This site poses a problem of mixed chemistry. On the target, a GxxExxY protein from Polaribacter, a helix rich in amides and tyrosines lies beside a short strand bearing aromatic and charged groups. A small helical binder has to cover the nonpolar patches while paying for the water it strips from the polar ones. Every structure and effect described here comes from a prediction model, and no binding has been measured.

Target sequence: MEKNSESNYQFGEITNKIIQAFYQVYNEIGFGFEKEVYINSLDLAFKNLNLNSEKNREIEILFNNEKVGVYNANLIVEEKILVQVFCVENFFENLEQKVYNELKLSKYNIALILNFGIKPEFKRKQI

Starting binder, 75 residues: MSAEEQIQILEELFNRMIGAVVENNTEKARELAQKIKELLEEVEKGGDSSVAEAVAKLKRMVKFLLADAEEQAQQ

Here is the predicted structure of the unmutated complex.
């Protein structure tokens, strides 16, 4: 049963490529480096997969149309998918909630959380 | 079929396995993981050292992706 199949196929193809790049980078570099190493490596891997991405975009947090803070989108892929990178030993529920809140405060509907820990872990969040 | 051709088939199967995991189709992910494991054994029996690194990488990637799929199915 395929509902909204055209939209799902578009995001699914992009999501698959991001996850493919994630495993490729993890396999090559492993655990233990600074987050920036993984962000830069992912950006290069995305190019090899014909994905456009922007690194480290600052996103304003607004309250009553006034800036109250910023957060850093580690990568934005195809202007559609928010990618946040972590380097923690165990993925915690509070990190998922943090990324979900970031997603709600953005124009994006899908976020991928990529953790370069002792094992590679990913989670998808969607509004 | 050459070892290089087998590696290309394995990579295609792995991409399909990613798709199954993203769609929360755990049964399809398990099916694809089994197909990948069987073909990896055939490639190893062939003894072609030129693809040994690719085989090792694919084994690790399948193991991690399957573990992710099983963890997500329990939630």
């Amino acid at each position: 049963m395929e509902k909204n199949s055209e939209s799902n196929y578009q995001f699914g193809e992009i999501t698959n490529k991001i996850i493919q790049a994630f495993y490729q980078v993890y396999n090559e570099i492993g655990f233990g480096f600074e987050k920036e190493v993984y962000i830069n490596s992912l950006d290069l891997a995305f190019k090899n997969l014909n994905l456009n991405s922007e690194k480290n975009r600052e996103i304003e947090i607004l309250f009553n149309n006034e800036k109250v803070g910023v957060y850093n989108a580690n990568l934005i892929v195809e202007e559609k998918i928010l990618v946040q990178v972590f380097c923690v030993e165990n993925f915690f529920e509070n990190l998922e909630q943090k990324v979900y809140n970031e997603l709600k405060l953005s124009k994006y509907n899908i976020a991928l959380i990529l953790n370069f820990g002792i094992k590679p872990e990913f989670k998808r969040k969607q509004i | 079929m050459s070892a290089e051709e087998q590696i290309q088939i394995l990579e295609e199967l792995f991409n399909r396995m990613i798709g199954a995991v993203v769609e929360n189709n755990t049964e399809k992910a398990r099916e694809l993981a089994q197909k990948i494991k069987e073909l990896l054994e055939e490639v190893e029996k062939g003894g072609d050292s030129s693809v040994a690194e690719a085989v090792a990488k694919l084994k690790r990637m399948v193991k991690f992706l399957l573990a992710d799929a099983e963890e997500q199915a329990q939630q």

Each step makes one or more swaps in the parent, meaning the best binder so far, and is judged against it.

## Step 1: R16K and R60N

Should R16K and R60N be adopted, the target is predicted to be held more tightly. Binder position 16, on helix 1, makes no lasting contact as either residue. On helix 3, Arg60 hydrogen-bonds to the target's Asn27, a bond the shorter Asn60 does not keep here. The contacts do not explain the gain, and neither swap can be credited alone. Both are carried forward.

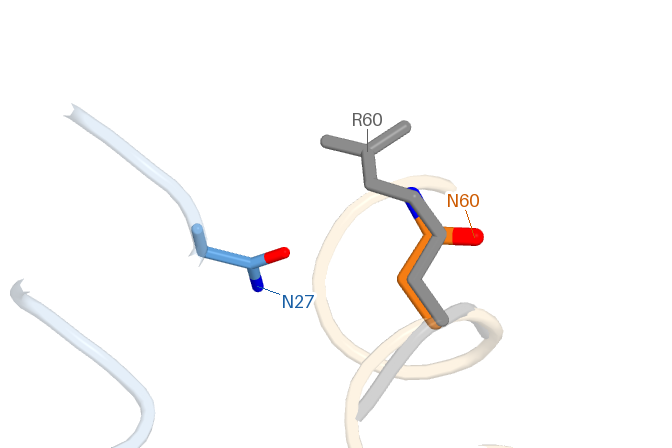
R60N beside the target's Asn27, with the old side chain in gray, the new one in orange and target residues in blue. Here and below, any dashes link polar atoms that lie close in one sampled model; the text follows the consensus of the predictions, so the two can differ.

## Step 2: V21L

Per the model, V21L probably impairs recognition of the target. The binder's Val21, on helix 1, rests against the target's Phe122, whereas the leucine variant cannot be placed reliably. An extra carbon may be too much beside that ring. Val21 stays.

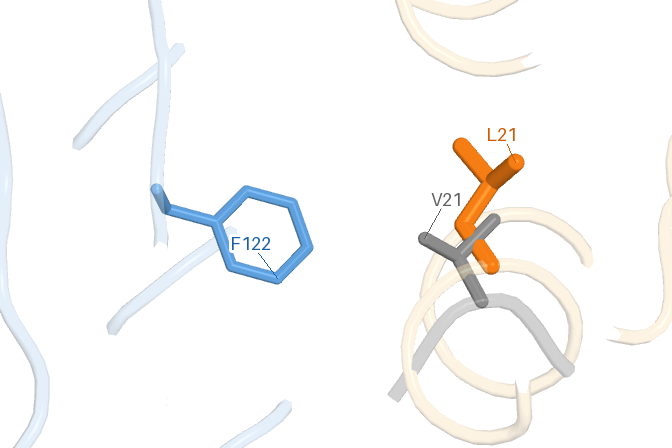
V21L next to the target's Phe122.

## Step 3: I18L and F64A

In the presence of I18L and F64A, predicted binding appears greatly diminished. In the parent, Ile18 on helix 1 nestles among the target's Asn16, Ile19 and Gln20, and Phe64 on helix 3 covers the target's Pro120. The variant has no dependable binding geometry. Either the altered branching or the missing ring could be responsible, and both swaps are dropped.

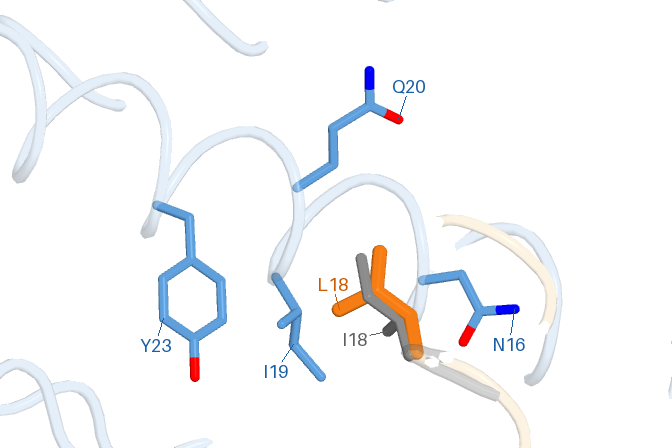
I18L, with the variant laid onto the earlier design's pose, near the target's Asn16, Ile19, Gln20 and Tyr23.

## Step 4: I18K

Once I18K is introduced, the modelled interaction weakens sharply. Ile18's contacts with the target's Asn16, Ile19 and Gln20 give way to an uncertain placement of the whole binder. Burying a charge is costly, and none of these neighbours offers an opposite one, which likely explains the loss. Ile18 remains.

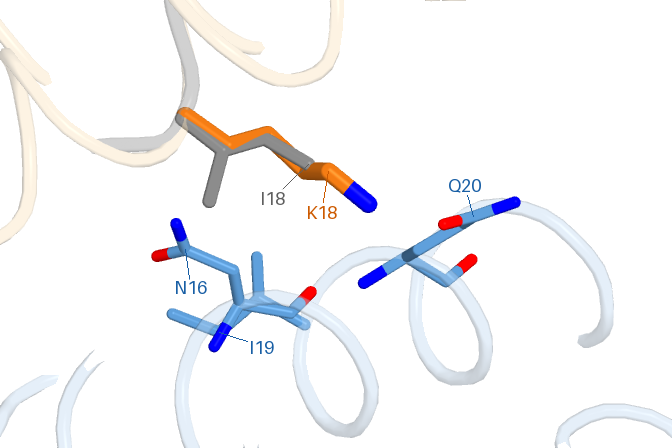
I18K, with the variant laid onto the earlier design's pose, among the target's Asn16, Ile19 and Gln20.

## Step 5: N15R

On this prediction, N15R would make binding stronger. Asn15, on binder helix 1, only grazes the target's Asn16 and Gln20. Arg15 makes a backbone hydrogen bond to Asn16, lies along the target's Lys17 and Gln20, and hydrogen-bonds to Gln20. Arginine seems suited to this amide-rich surface because it pairs a long stem for packing with a tip of hydrogen-bond donors.

Elsewhere, the binder's Phe14 gains contact with Gln20, although its Glu53 comes close to the target's like-charged Glu28. N15R joins the parent.

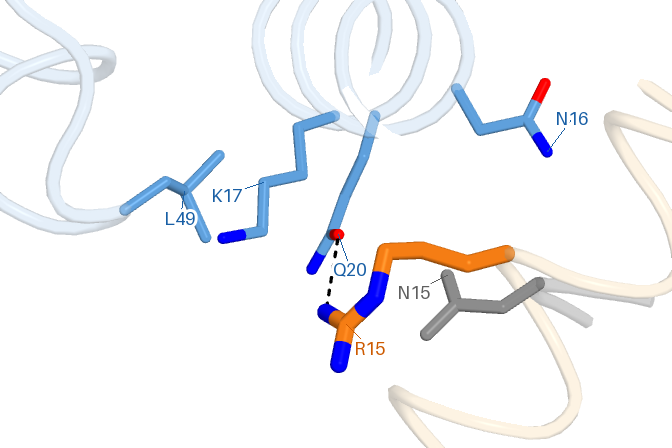
N15R with the target's Asn16, Lys17, Gln20 and Leu49.

## Step 6: I18Q

Should I18Q be adopted, the target is expected to be held far more weakly. Where Ile18 fits against the target's Asn16, Ile19 and Gln20, glutamine leaves the model unsure how the chains meet. Glutamine is neutral, so the trouble here probably extends beyond charge to polarity or shape. The swap is rejected.

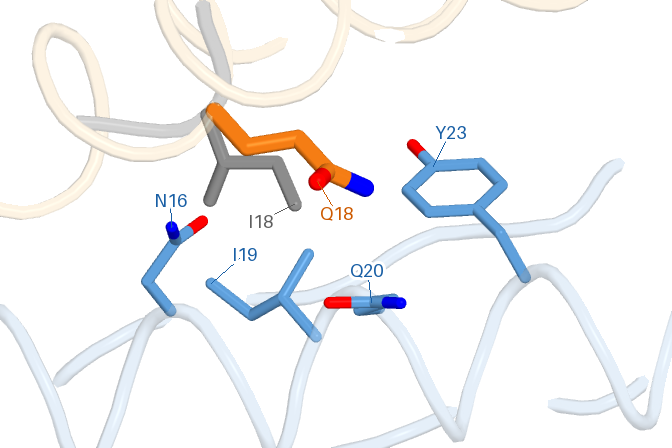
I18Q among the target's Asn16, Ile19, Gln20 and Tyr23.

## Step 7: L65Q

Per the model, L65Q probably impairs recognition severely. Leu65, on binder helix 3, touches both Tyr23 on the target's helix and Phe122 on its strand. With glutamine, no trustworthy arrangement emerges. An amide is presumably a poor substitute for hydrocarbon against two aromatic rings, and Leu65 is kept.

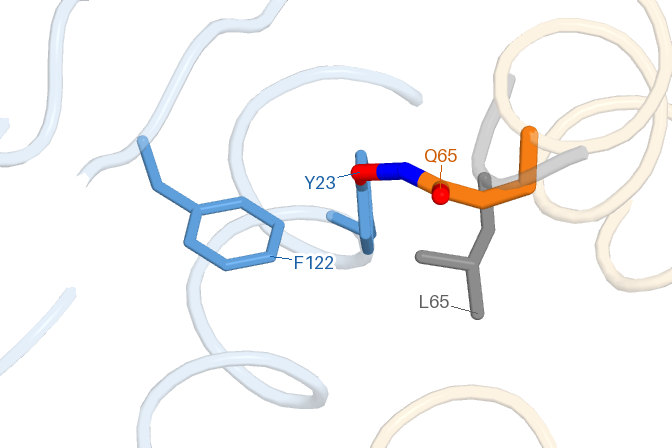
L65Q beside the target's Tyr23 and Phe122.

## Step 8: N60D

In the presence of N60D, computed binding appears much diminished. In the current parent, Asn60 does hydrogen-bond to the target's Asn27, while Asp60 finds no stable partner. The binder's Phe14 and Arg15 also lose interactions with the target's Gln20. Aspartate has a similar shape but no donor group, and its charge may be unwelcome near the target's Glu28. Asn60 stays.

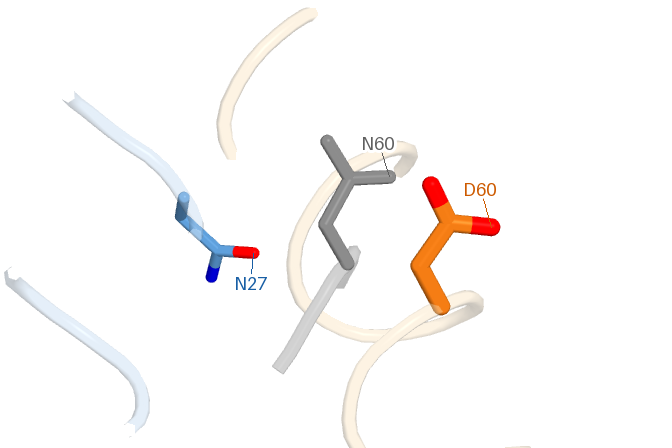
N60D next to the target's Asn27.

## Step 9: E11V and N60L

Once E11V and N60L are introduced, the predicted interaction weakens greatly. On binder helix 1, Glu11 skims the target's Gln20 and Gln24, and Val11 skims only Gln20. Leu60 touches the target's Asn27 but cannot hydrogen-bond through its side chain. Losing that bond would be consistent with step 8, though the two swaps cannot be separated. Neither is kept.

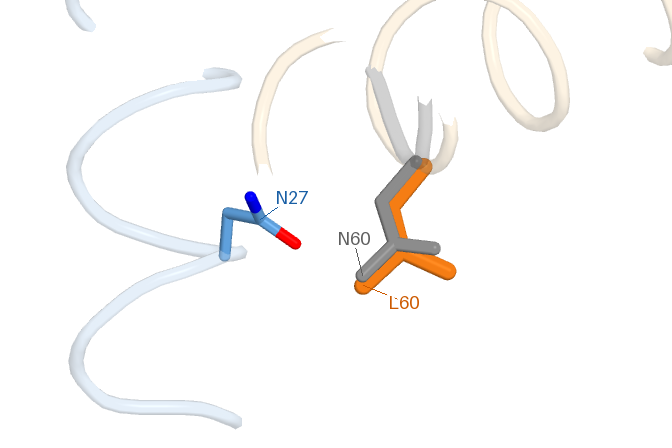
N60L next to the target's Asn27.

## Step 10: R15L

On this prediction, R15L would make binding weaker. Leu15 still leans on the target's Asn16 and Gln20, but it lacks both of arginine's hydrogen bonds and the contact with the target's Lys17. Packing alone seems to supply only part of what this polar patch rewards. The parent keeps Arg15.

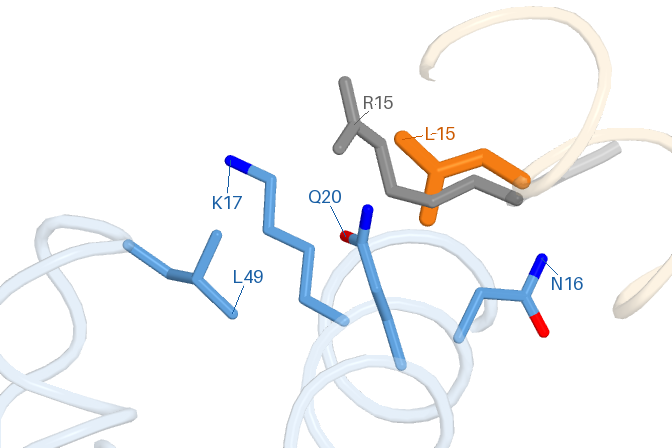
R15L with the target's Asn16, Lys17, Gln20 and Leu49.

## Step 11: R15W and E71N

Should R15W and E71N be adopted, the model expects the target to be held much more weakly. Trp15 covers the target's Asn16, Lys17 and Gln20, but without arginine's hydrogen bonds. On helix 3, Asn71 gives up the salt bridge that Glu71 makes with the target's Lys119. The binder's Val22 gains a backbone hydrogen bond to the target's Arg124 but leaves its Phe122. Either swap could account for the decline, and both are discarded.

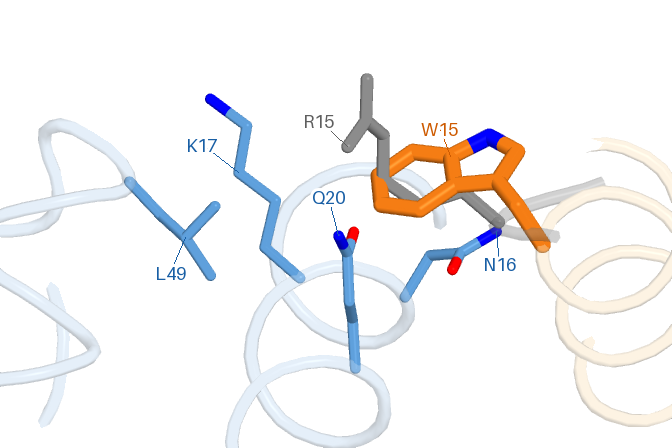
R15W with the target's Asn16, Lys17, Gln20 and Leu49.

## Step 12: F14N

Per the model, F14N probably does great harm to recognition. Phe14, on binder helix 1, lies against the target's Gln20 and Tyr23, while the small, polar Asn14 holds neither. Neighbouring Arg15 also lets go of Gln20, suggesting that the ring both covers target surface and supports the contacts around it. Phe14 is retained.

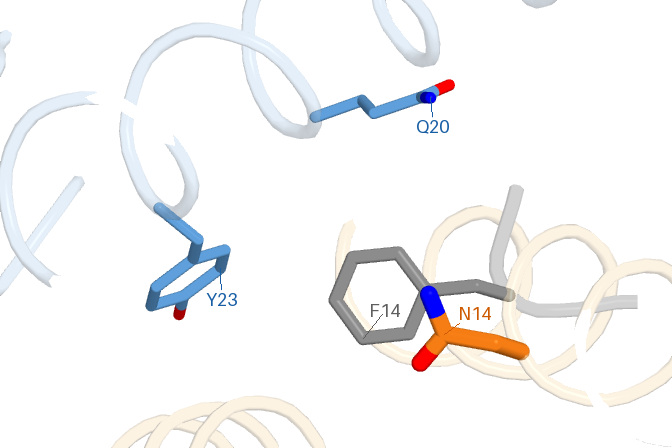
F14N near the target's Gln20 and Tyr23.

## Step 13: L65I and E71K

In the presence of L65I and E71K, modelled binding appears strongly diminished. Ile65 keeps the target's Tyr23 but, unlike leucine, misses its Phe122. Lys71 trades a salt bridge with the target's Lys119 for one with its Glu121, and the binder's Phe14 loses its packing. Branching nearer the backbone may shorten the reach of position 65, but the charge reversal could matter too. The parent is unchanged.

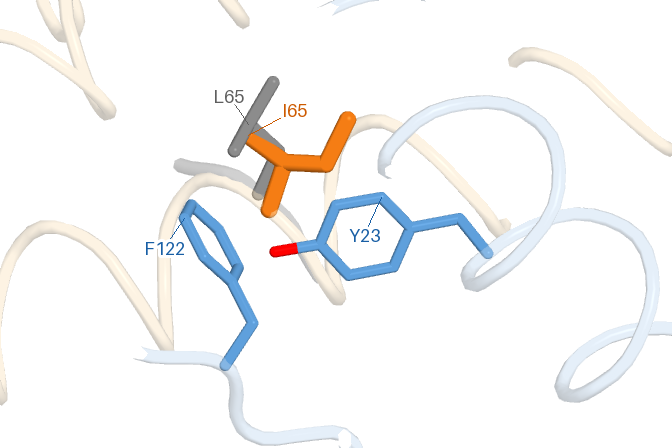
L65I beside the target's Tyr23 and Phe122.

## Step 14: K57L

Once K57L is introduced, the computed interaction weakens. Lys57, on binder helix 3, makes a backbone hydrogen bond to the target's Asn27 and both packing and a salt bridge with its Glu28. Leu57 merely rests on Asn27. Leaving the acid without its positive partner is the likely cost, so Lys57 stays.

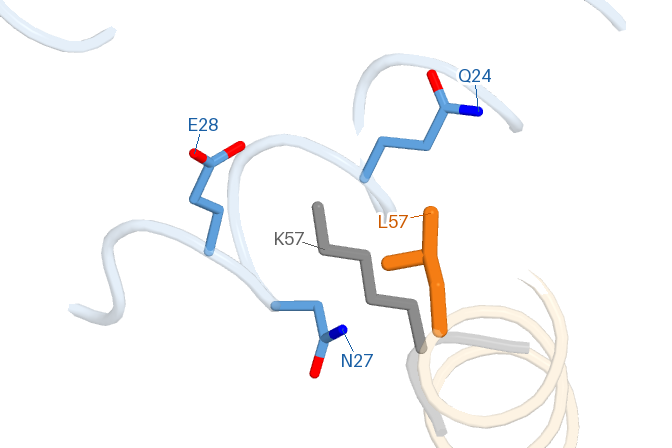
K57L near the target's Gln24, Asn27 and Glu28.

## Step 15: V22H

On this prediction, V22H would make binding far weaker. Val22, on binder helix 1, contacts the target's Phe122 and Arg124. His22 keeps Arg124 and adds a hydrogen bond to it, but loses Phe122. The new bond apparently cannot repay the loss of compact nonpolar packing, and the swap is set aside.

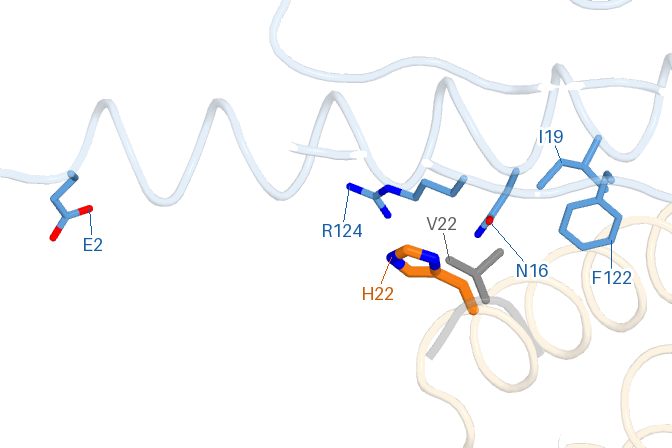
V22H with the target's Glu2, Asn16, Ile19, Phe122 and Arg124.

## Step 16: I18K

Should I18K be adopted in the present parent, the predicted hold on the target will be far weaker. As in step 4, replacing the isoleucine that fits against the target's Asn16, Ile19 and Gln20 leaves no credible docking arrangement. The hydrogen bonds of the binder's Arg15 do not rescue it, and Ile18 is kept.

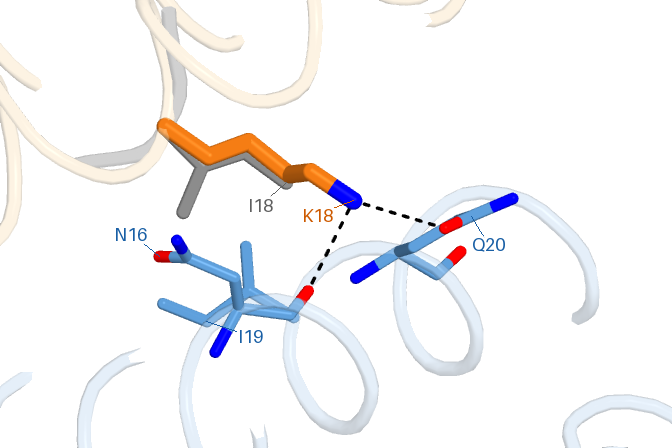
I18K among the target's Asn16, Ile19 and Gln20.

## Step 17: M61F

Per the model, M61F probably impairs recognition greatly. Met61, on binder helix 3, follows the target's Tyr23, Gln24 and Asn27. Phe61 loses Gln24, and the binder's Lys57 loses its backbone hydrogen bond to Asn27. Both side chains are nonpolar, so a rigid ring probably fits this contour less well than a flexible chain. Met61 remains.

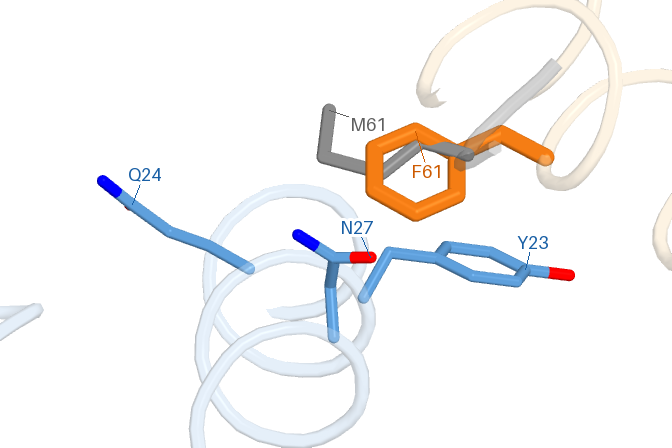
M61F against the target's Tyr23, Gln24 and Asn27.

## Step 18: R15K and E23D

In the presence of R15K and E23D, predicted binding appears greatly diminished. Lys15 keeps the charge but only brushes the target's Asn16 and Gln20, losing both hydrogen bonds. Binder position 23, on helix 1, has no persistent contact as either acid. This suggests that arginine offers more than charge, although aspartate, a poor helix former, may contribute to the loss. Both swaps are dropped.

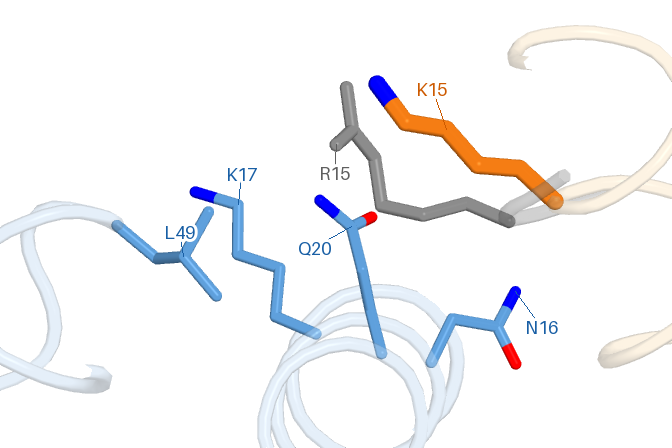
R15K with the target's Asn16, Lys17, Gln20 and Leu49.

## Step 19: D68F

Once D68F is introduced, the modelled interaction strengthens greatly. Asp68, on binder helix 3, hardly reaches the target's Tyr23 and Phe122, whereas Phe68 settles against its Glu121 and Phe122. The ring plausibly covers strand surface that aspartate leaves open, while removing a negative charge near Glu121. The binder's Lys57 loses its backbone hydrogen bond and packing but keeps its salt bridge. D68F is carried forward.

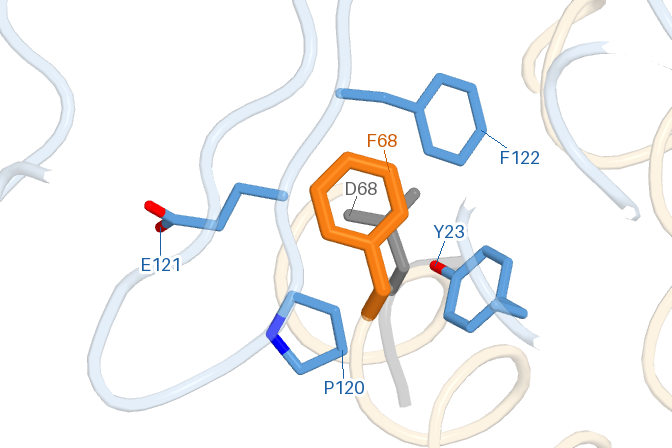
D68F with the target's Tyr23, Pro120, Glu121 and Phe122.

## The resulting binder

The best design overall carries N15R, R16K, R60N and D68F. It is predicted to bind far better than the starting binder, and its interface is modelled with confidence.

Final sequence: MSAEEQIQILEELFRKMIGAVVENNTEKARELAQKIKELLEEVEKGGDSSVAEAVAKLKNMVKFLLAFAEEQAQQ

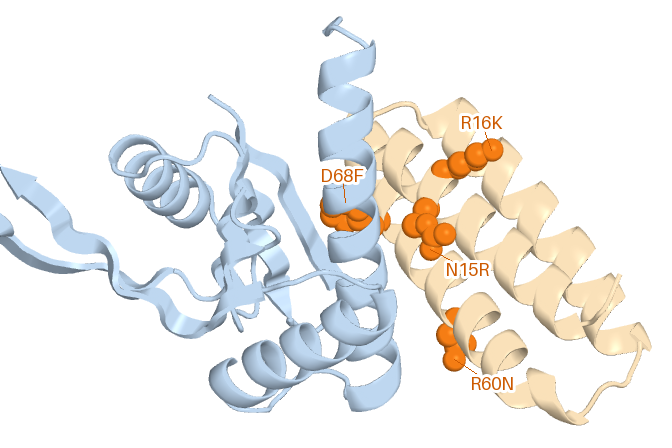
The final complex, with the target in pale blue, the binder in pale orange and side chains that differ from the start as orange spheres.

## What this target wants

The predictions favor a closely fitted nonpolar core from binder helices 1 and 3. Against the target's helix, they favor an aromatic ring at 14, isoleucine at 18 and flexible methionine at 61. Around the target's Phe122, they favor compact valines at 21 and 22, leucine at 65 and a ring at 68. The binder's Phe64 covers the target's Tyr23, Tyr26 and Pro120, though it is never varied alone.

At the rim, they favor matched polar groups: arginine at 15 for the target's Asn16 and Gln20, lysine at 57 for its Glu28, and a neutral amide at 60 for its Asn27. The binder's Glu71 pairs with the target's Lys119, but its separate worth is untested.

The swaps to avoid, on these predictions, are polar or charged residues in the core, extra bulk at 21 or 61, an acid at 60, and hydrocarbon in place of the polar partners at 15 and 57.